Q: The target is a MarR family DNA-binding transcriptional regulator from Actinomycetes: MPDVGVLSAHLLSGFQKELFTRLSESGHGQLRPRHGAVMAHLGADGSRASELSERSGQHKQVIGTLIDELETLGYVIRQPDPADRRAKLVVPTERGRAEMVLARRIVGEIEGRFAELVGAERFAEFKAVFDEIARTY

The starting minibinder is: SELFDFSRAISLAQRYQDVEFISKDENKEEILEEILSELREVYKEVPEDQKDVFEIILDNEGVEPEDVVPQ

The predicted pose of the binder on its target:
């Protein structure tokens, strides 16, 4: 049996391949898995780049580059944080919000298929154990 | 169906990102090319039916697949 590192890499990559293939079929074909570091962690009312860096585990410079790309593609904008005028919030656009809703639906469908494959109770247990272990990092 | 162990590819891609965005080494470009060269060697070892997984891993870690994968 492969170790947890080998299993995790294959699960993540297969999941990302399916998610981004299906996003592309719905008009989001310029999004790449790397953009998930922003879009998957973005709050509905926006997030600061430092919060995205912390949540994703990516360097601030990498996050900054990804935000620039997403802004150019029309998924996010930078605007002043009303709580602190020197700070910027990264806020989803209408297109960004549509993508986030669609991505959440696709994720639910992918996980539904996993539950059909191994049984709903077994999948729920798998997710619970995986979540518990992952939080130790 | 044996699952290929991508741990070295992941480590190389993460190191590539660290060098690209953080390093101030004057040999930065040479180090980046050495990492890409190592990734190209790993690519040759990846089973054909898992090469798409390798490309997803590169993208997710911030390495352009076209800098590694033959065109």
């Amino acid at each position: 049996m492969p170790d947890v590192g080998v299993l995790s890499a294959h699960l993540l990559s297969g999941f990302q391949k399916e998610l981004f293939t299906r996003l592309s079929e719905s008009g989001h074909g310029q999004l790449r898995p790397r953009h998930g570091a922003v879009m998957a962690h973005l709050g509905a009312d926006g997030s600061r780049a430092s919060e995205l860096s912390e949540r994703s585990g990516q360097h601030k410079q990498v996050i900054g580059t990804l935000i620039d790309e997403l802004e150019t593609l029309g998924y996010v904008i930078r605007q002043p944080d009303p709580a602190d005028r020197r700070a910027k919030l990264v806020v989803p656009t209408e297109r960004g919000r549509a993508e986030m809703v669609l991505a959440r639906r696709i994720v639910g469908e992918i996980e539904g298929r996993f539950a059909e494959l191994v049984g709903a109770e077994r999948f729920a247990e798998f997710k619970a154990v995986f979540d518990e272990i992952a939080r130790t990092y | 169906s044996e699952l290929f162990d991508f741990s070295r590819a992941i480590s190389l891609a993460q190191r590539y990102q660290d060098v690209e965005f953080i390093s101030k080494d004057e040999n930065k470009e040479e180090i980046l090319e050495e990492i890409l060269s190592e990734l190209r060697e790993v690519y040759k070892e990846v089973p054909e039916d898992q090469k798409d997984v390798f490309e997803i891993i590169l993208d997710n870690e911030g390495v352009e697949p076209e800098d590694v994968v033959p065109q």

A: Every structure here is a computed model of target and binder together, so the binding outcomes are predictions, not measurements.

Q: Suppose p.Asp59Glu is introduced into the binder's third helix. What happens to predicted binding?

A: It weakens sharply. Asp59 forms salt bridges with target Arg32 and Arg34, rests against Pro33 and hydrogen-bonds to Arg34's backbone. Glutamate keeps the charge, yet the variant finds no reliable placement, suggesting that side-chain length matters. The starting sequence remains the working design.

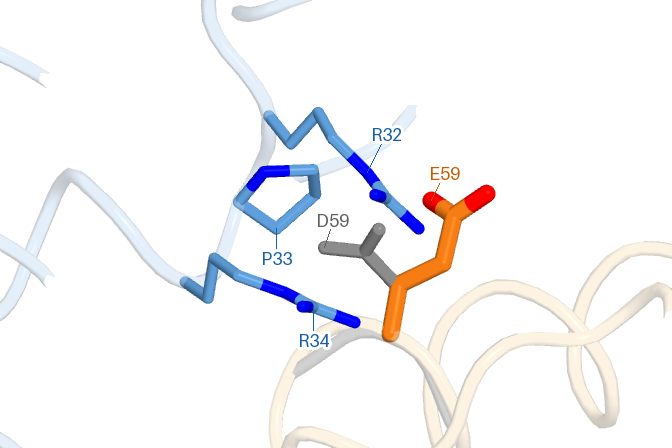
Change p.Asp59Glu overlaid on the earlier pose near target Arg32, Pro33 and Arg34, with the old side chain gray, the new orange and target residues blue. Only one of the repeated predictions is pictured each time, with dashes for its possible hydrogen bonds; the description keeps to bonds found in a majority of the models.

Q: Does a variant with p.Phe4Asn, p.Phe21His and p.Ile57Leu show enhanced predicted affinity?

A: No, greatly diminished. Phe4's backbone hydrogen-bonds to target His10, Phe21 in the first helix lies against target Gln61 and Val62, and Ile57 grazes target Ser13. The variant's position is uncertain. Losing hydrophobic rings may hurt, but no change is isolated.

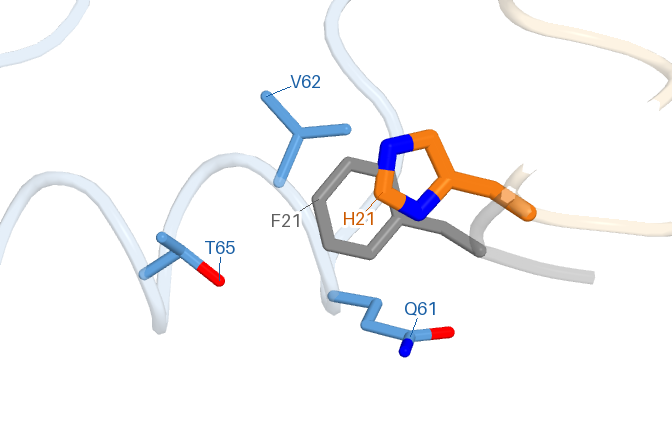
Change p.Phe21His beside target Gln61, Val62 and Thr65.

Q: If the binder carries p.Leu3Met, p.Gly62Ser and p.Glu64His, does modelled binding get stronger?

A: No, it becomes much weaker, with no dependable pose. These are all loop residues: Leu3 touches target Pro2 and His10, Gly62 skims Arg34, and Glu64 pairs with Arg32 and Arg34. Removing that negative charge is one plausible cause.

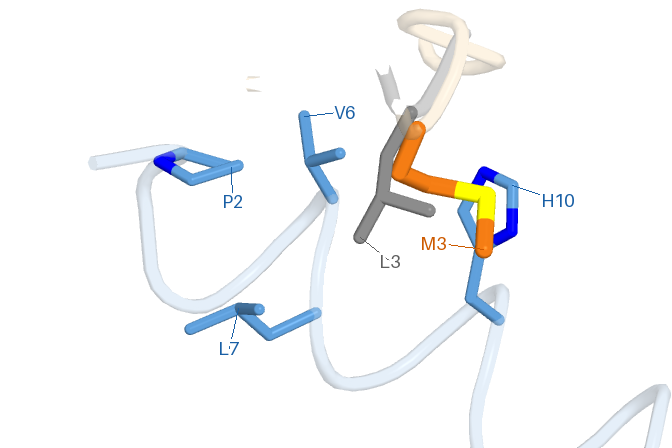
Change p.Leu3Met overlaid on the earlier pose near target Pro2, Val6 and His10.

Q: True or false: p.Gly62Ser, p.Glu64Trp and p.Glu66Asp together are predicted to outperform the working design.

A: False, they fall far short, and the complex is unresolved. Gly62 and Glu66 only brush the target's arginines, so suspicion falls on Glu64, whose salt bridges tryptophan cannot replace.

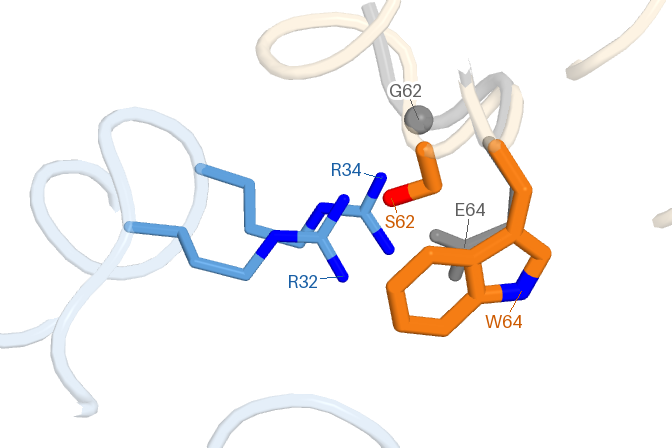
Changes p.Glu64Trp and p.Gly62Ser overlaid on the earlier pose near target Arg32 and Arg34.

Q: Does p.Asp59Gly reduce the computed affinity?

A: Yes, drastically, leaving no credible pose. Glycine removes the carboxylate facing target Arg32 and Arg34 and may loosen the helix. Alongside the glutamate result, this points to a need for aspartate's particular shape and charge.

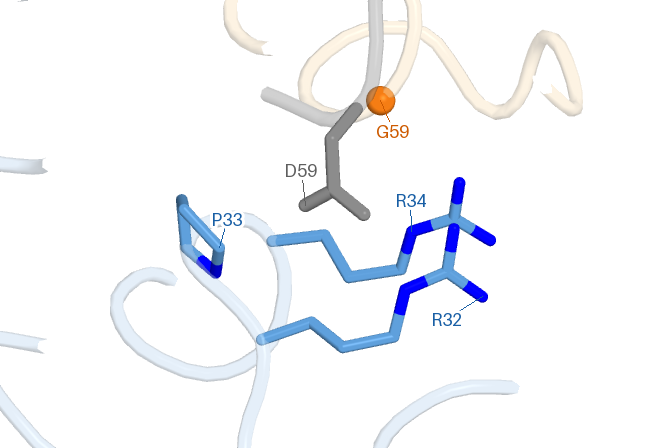
Change p.Asp59Gly overlaid on the earlier pose near target Arg32, Pro33 and Arg34.

Q: Suppose the next step brings p.Phe21Gln, p.Ile56Ser and p.Glu64Gln. What is expected of binding?

A: A steep decline, without a settled pose. Ile56 in the third helix lies against target Ser13 and Lys17. Making it and Phe21 polar removes hydrophobic surface, while Gln64 lacks the charge for salt bridges. Any of these could contribute.

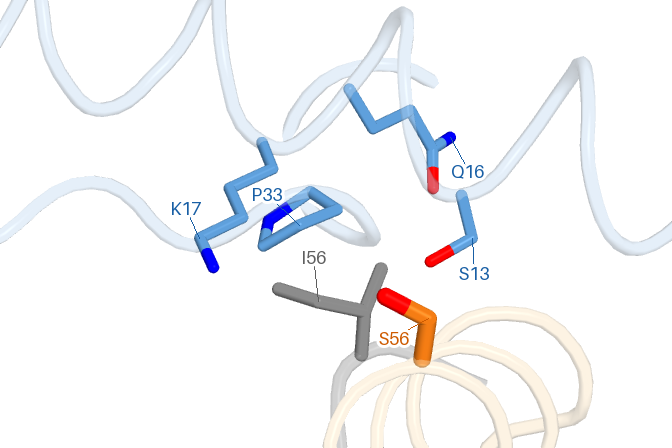
Change p.Ile56Ser beside target Ser13, Gln16 and Lys17.

Q: Do p.Ile57Leu and p.Gly62Gln enhance predicted affinity?

A: No, it drops heavily, and the binder cannot be placed reliably. The original residues hardly reach target Ser13 and Arg34, so contacts do not explain the loss.

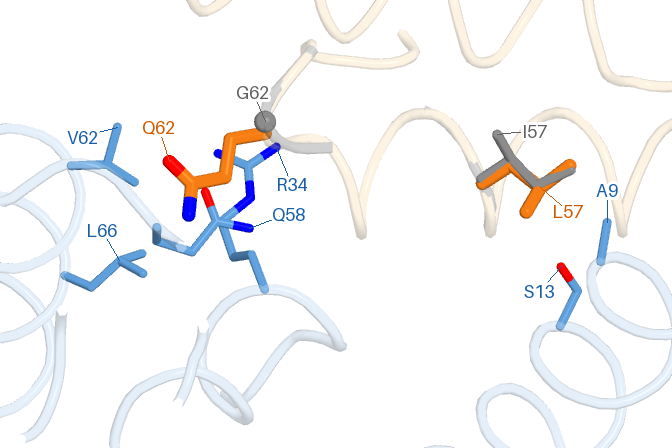
Changes p.Ile57Leu and p.Gly62Gln overlaid on the earlier pose near target Ser13, Arg34 and Val62.

Q: With p.Ile56Val, p.Val63Leu and p.Glu64Asn, does modelled binding strengthen?

A: No, it weakens, and the pose is doubtful. Valine offers target Ser13 and Lys17 less surface, the original Val63 scarcely meets Arg34, and asparagine gives up Glu64's charge. Their effects cannot be separated. The starting sequence still stands.

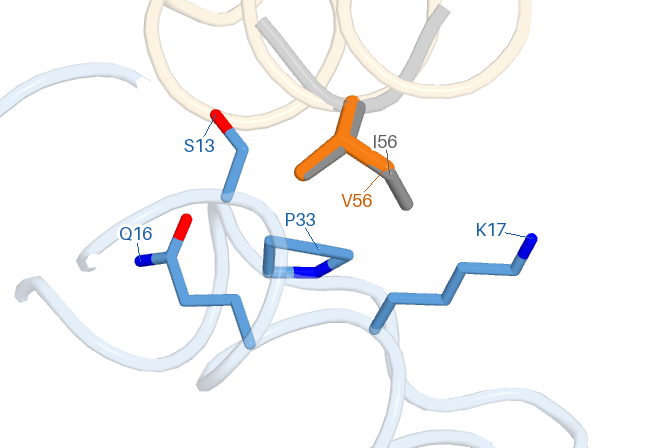
Change p.Ile56Val beside target Ser13, Gln16 and Lys17.

Q: True or false: p.Glu61His would outperform the working design in predicted binding.

A: True, by a wide margin, and it becomes the working design. Neither residue at this third-helix position holds a steady target contact. Elsewhere, Leu3 gains target Val6, Phe21 loses target Gln61, and Asp59 loses a backbone hydrogen bond to Arg34. These shifts do not explain the gain, which may be indirect.

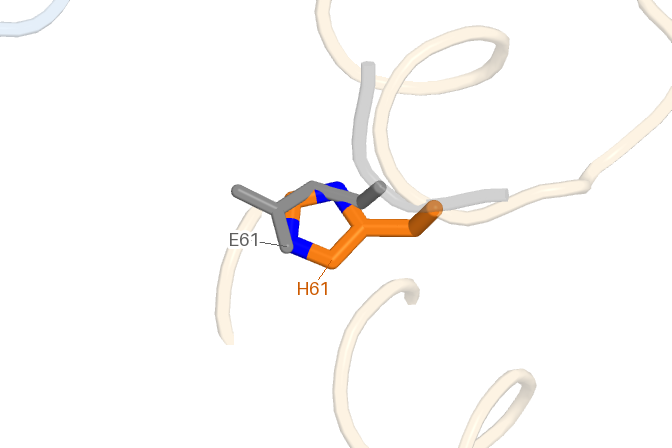
Change p.Glu61His, with no target residue close enough to draw.

Q: Do p.Phe21Tyr, p.Val53Met and p.Gly62Ile reduce computed affinity?

A: No, they raise it, and all are carried forward. Tyr21 stays against target Val62 but loses Phe21's contact with Thr65. Met53, in the third helix, reaches target His10 as well as Ser13, and Ile62 settles against target Arg34 and Val62. Binder Gln17 also gains a hydrogen bond to target Gln58. Fuller packing may help, though the credit is shared.

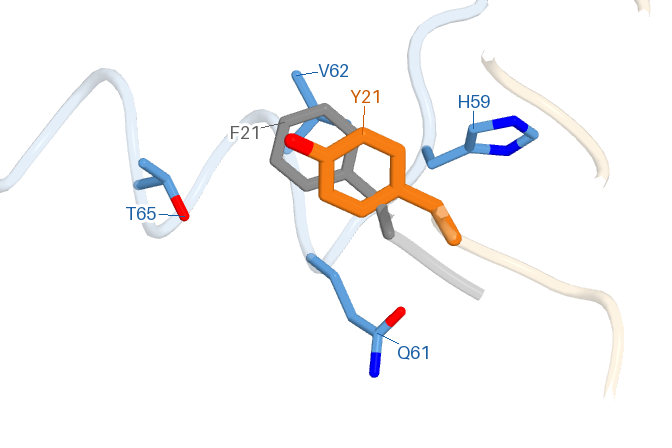
Change p.Phe21Tyr beside target His59, Val62 and Thr65.

Q: Suppose p.Met53Val and p.Ile62Val are introduced. What happens to predicted binding?

A: Little changes, so the working design stays. Val53 keeps target Ser13 but loses His10, and the binder's Val62 keeps target Arg34 but loses the target's Val62. The extra reach of the larger side chains appears dispensable.

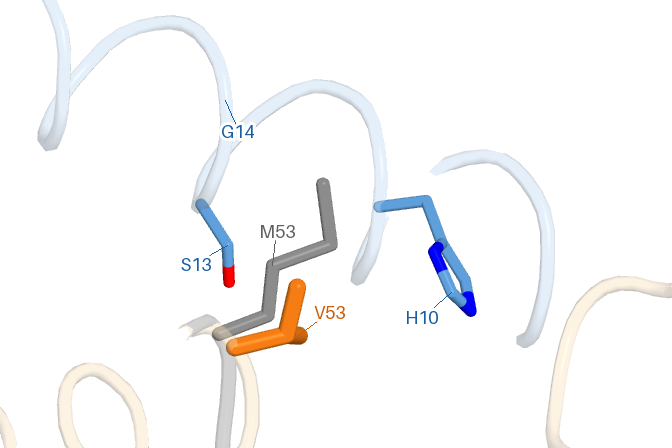
Change p.Met53Val beside target His10, Ser13 and Gly14.

Q: Do p.Phe6Tyr, p.Tyr21Glu and p.Glu64Ile enhance modelled affinity?

A: No, they greatly diminish it. Tyr6, in the opening loop, still meets target His10, and Glu21 keeps target Val62 while adding a hydrogen bond to Thr65. Ile64, however, loses the arginine salt bridges, and Asp59's hydrogen bonding to Arg34 rearranges. The missing charge is a likely contributor, as may be the lost ring at 21.

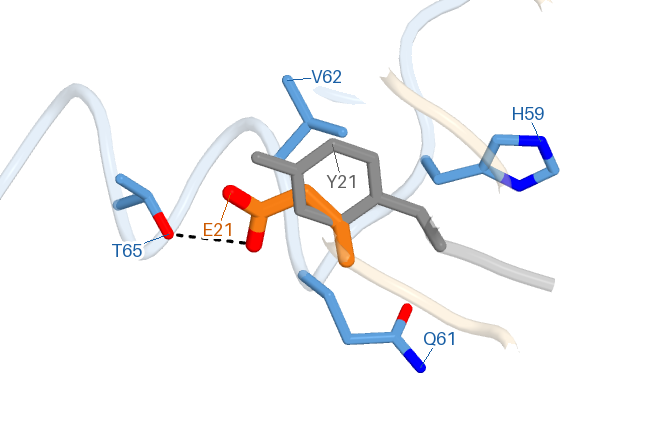
Change p.Tyr21Glu beside target Val62 and Thr65.

Q: If the binder carries p.Gln17Met, p.Gln50Met and p.Asp52Arg, does predicted binding get stronger?

A: No, far weaker. Met17, in the first helix, touches target Gln58 and Val62 but forfeits the hydrogen bond to Gln58. Met50 preserves a loop contact with target His10. Arg52, in the third helix, still touches target Lys17, but like charges replace a salt bridge. Repulsion and the lost hydrogen bond may outweigh added packing.

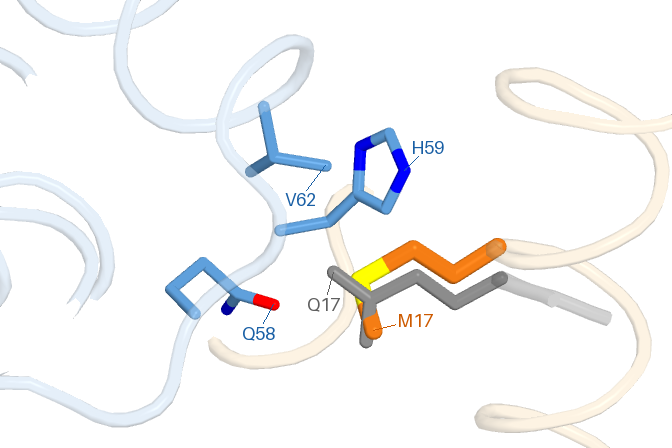
Change p.Gln17Met beside target Gln58, His59 and Val62.

Q: True or false: p.Asp18Ser with p.Asn60Ile would beat the working design's computed binding.

A: False, it does much worse. In these models neither residue at 18 makes a steady contact. Asn60, in the third helix, hydrogen-bonds to target Gln16, whereas isoleucine cannot and merely grazes Arg32 and Arg34. Ile62 also loses target Val62. The lost polar link is the more visible suspect.

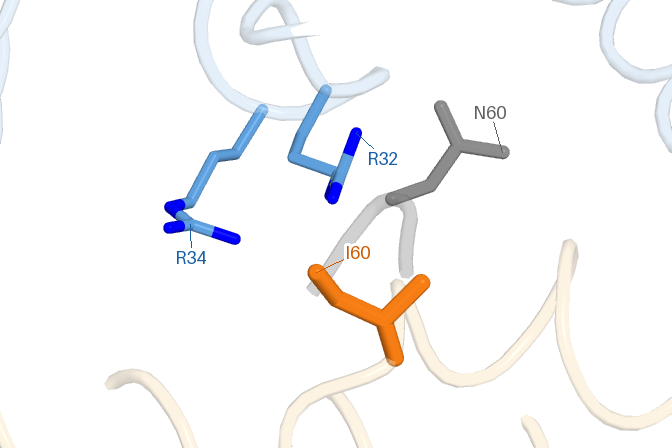
Change p.Asn60Ile near target Arg32 and Arg34, with the old binder overlaid on the new pose.

Q: Do p.Gln17Glu and p.Asp59Tyr reduce predicted affinity?

A: Yes, severely, and no trustworthy pose emerges. Glutamate alters the hydrogen-bond partner of target Gln58, while bulky, neutral tyrosine replaces the aspartate at Arg32 and Arg34. The earlier single changes make position 59 the likelier cause.

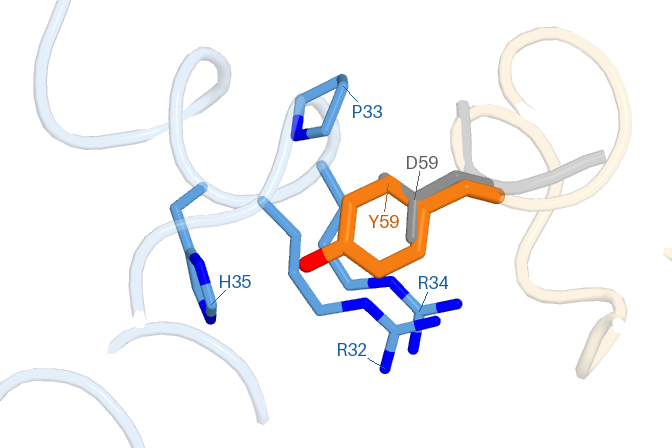
Change p.Asp59Tyr overlaid on the earlier pose near target Arg32, Pro33 and Arg34.

Q: Suppose p.Phe4Tyr and p.Asp52Tyr are introduced. What is expected of binding?

A: It improves, and both join the working design. Tyr4 retains the backbone hydrogen bond to target His10. Tyr52 gives up the salt bridge to target Lys17 but still lies against it, perhaps because a ring suits lysine's hydrocarbon stem. That salt bridge seems optional, though neither change is isolated.

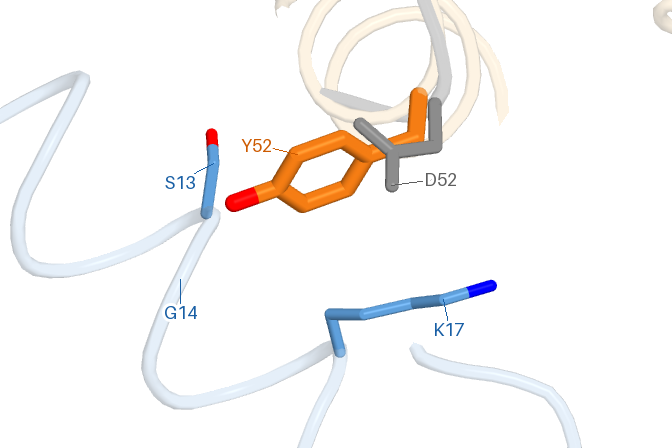
Change p.Asp52Tyr beside target Ser13, Gly14 and Lys17.

Q: Does p.Pro65Gln enhance modelled affinity?

A: No, it is comparable, and the change is not kept. Either loop residue only brushes target Arg32. Elsewhere, Tyr21 gains target Thr65, Ile62 trades target Val62 for Leu66, and Gln17 and Asp59 each lose a hydrogen bond, with little net effect.

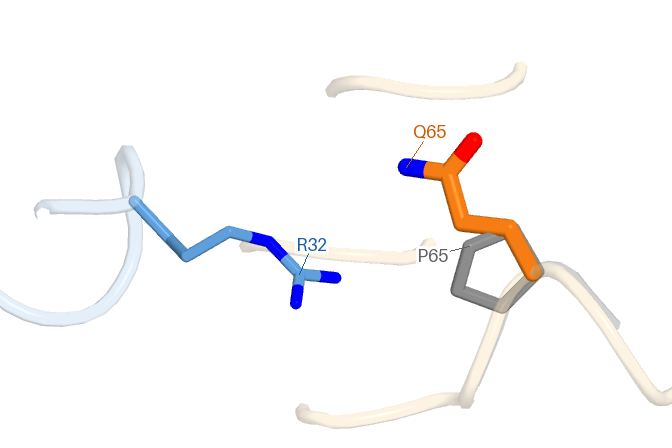
Change p.Pro65Gln beside target Arg32.

Q: Which design comes out best?

A: The one carrying p.Phe4Tyr, p.Phe21Tyr, p.Asp52Tyr, p.Val53Met, p.Glu61His and p.Gly62Ile. It is predicted to bind far better than the start, with a confidently modelled interface: SELYDFSRAISLAQRYQDVEYISKDENKEEILEEILSELREVYKEVPEDQKYMFEIILDNHIVEPEDVVPQ

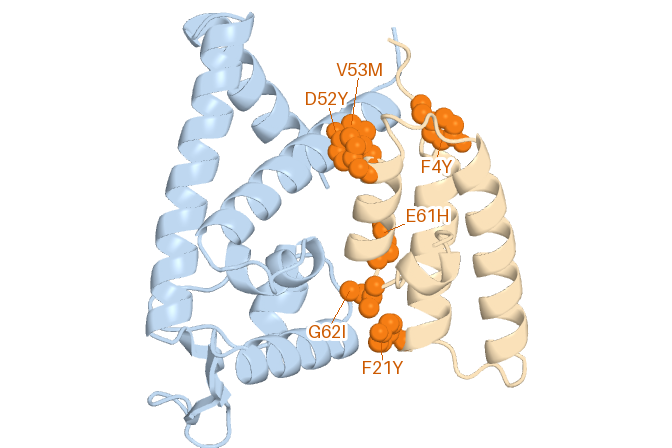
The final complex, with the target pale blue, the binder pale orange and side chains differing from the start as orange spheres.

Q: What does this target want from a binder?

A: The predictions favor acidic side chains facing target Arg32 and Arg34: aspartate specifically at binder position 59 and, on evidence from combined changes, glutamate at 64.

Along the target helix bearing His10, Ser13 and Lys17, they favor packing from Tyr52, methionine or valine at 53, and Ile56, with Asn60 hydrogen-bonding to Gln16 and the binder's opening loop resting on His10. Near target Gln58 and Val62, they favor Gln17 as a hydrogen-bond partner and phenylalanine or tyrosine at 21. Isoleucine or valine suits binder position 62, and histidine is strongly preferred to glutamate at 61 despite making no steady contact.

They disfavor replacing Asp59 and, less certainly, neutralizing Glu64, shrinking Ile56, making Asn60 hydrophobic or placing a positive charge opposite target Lys17.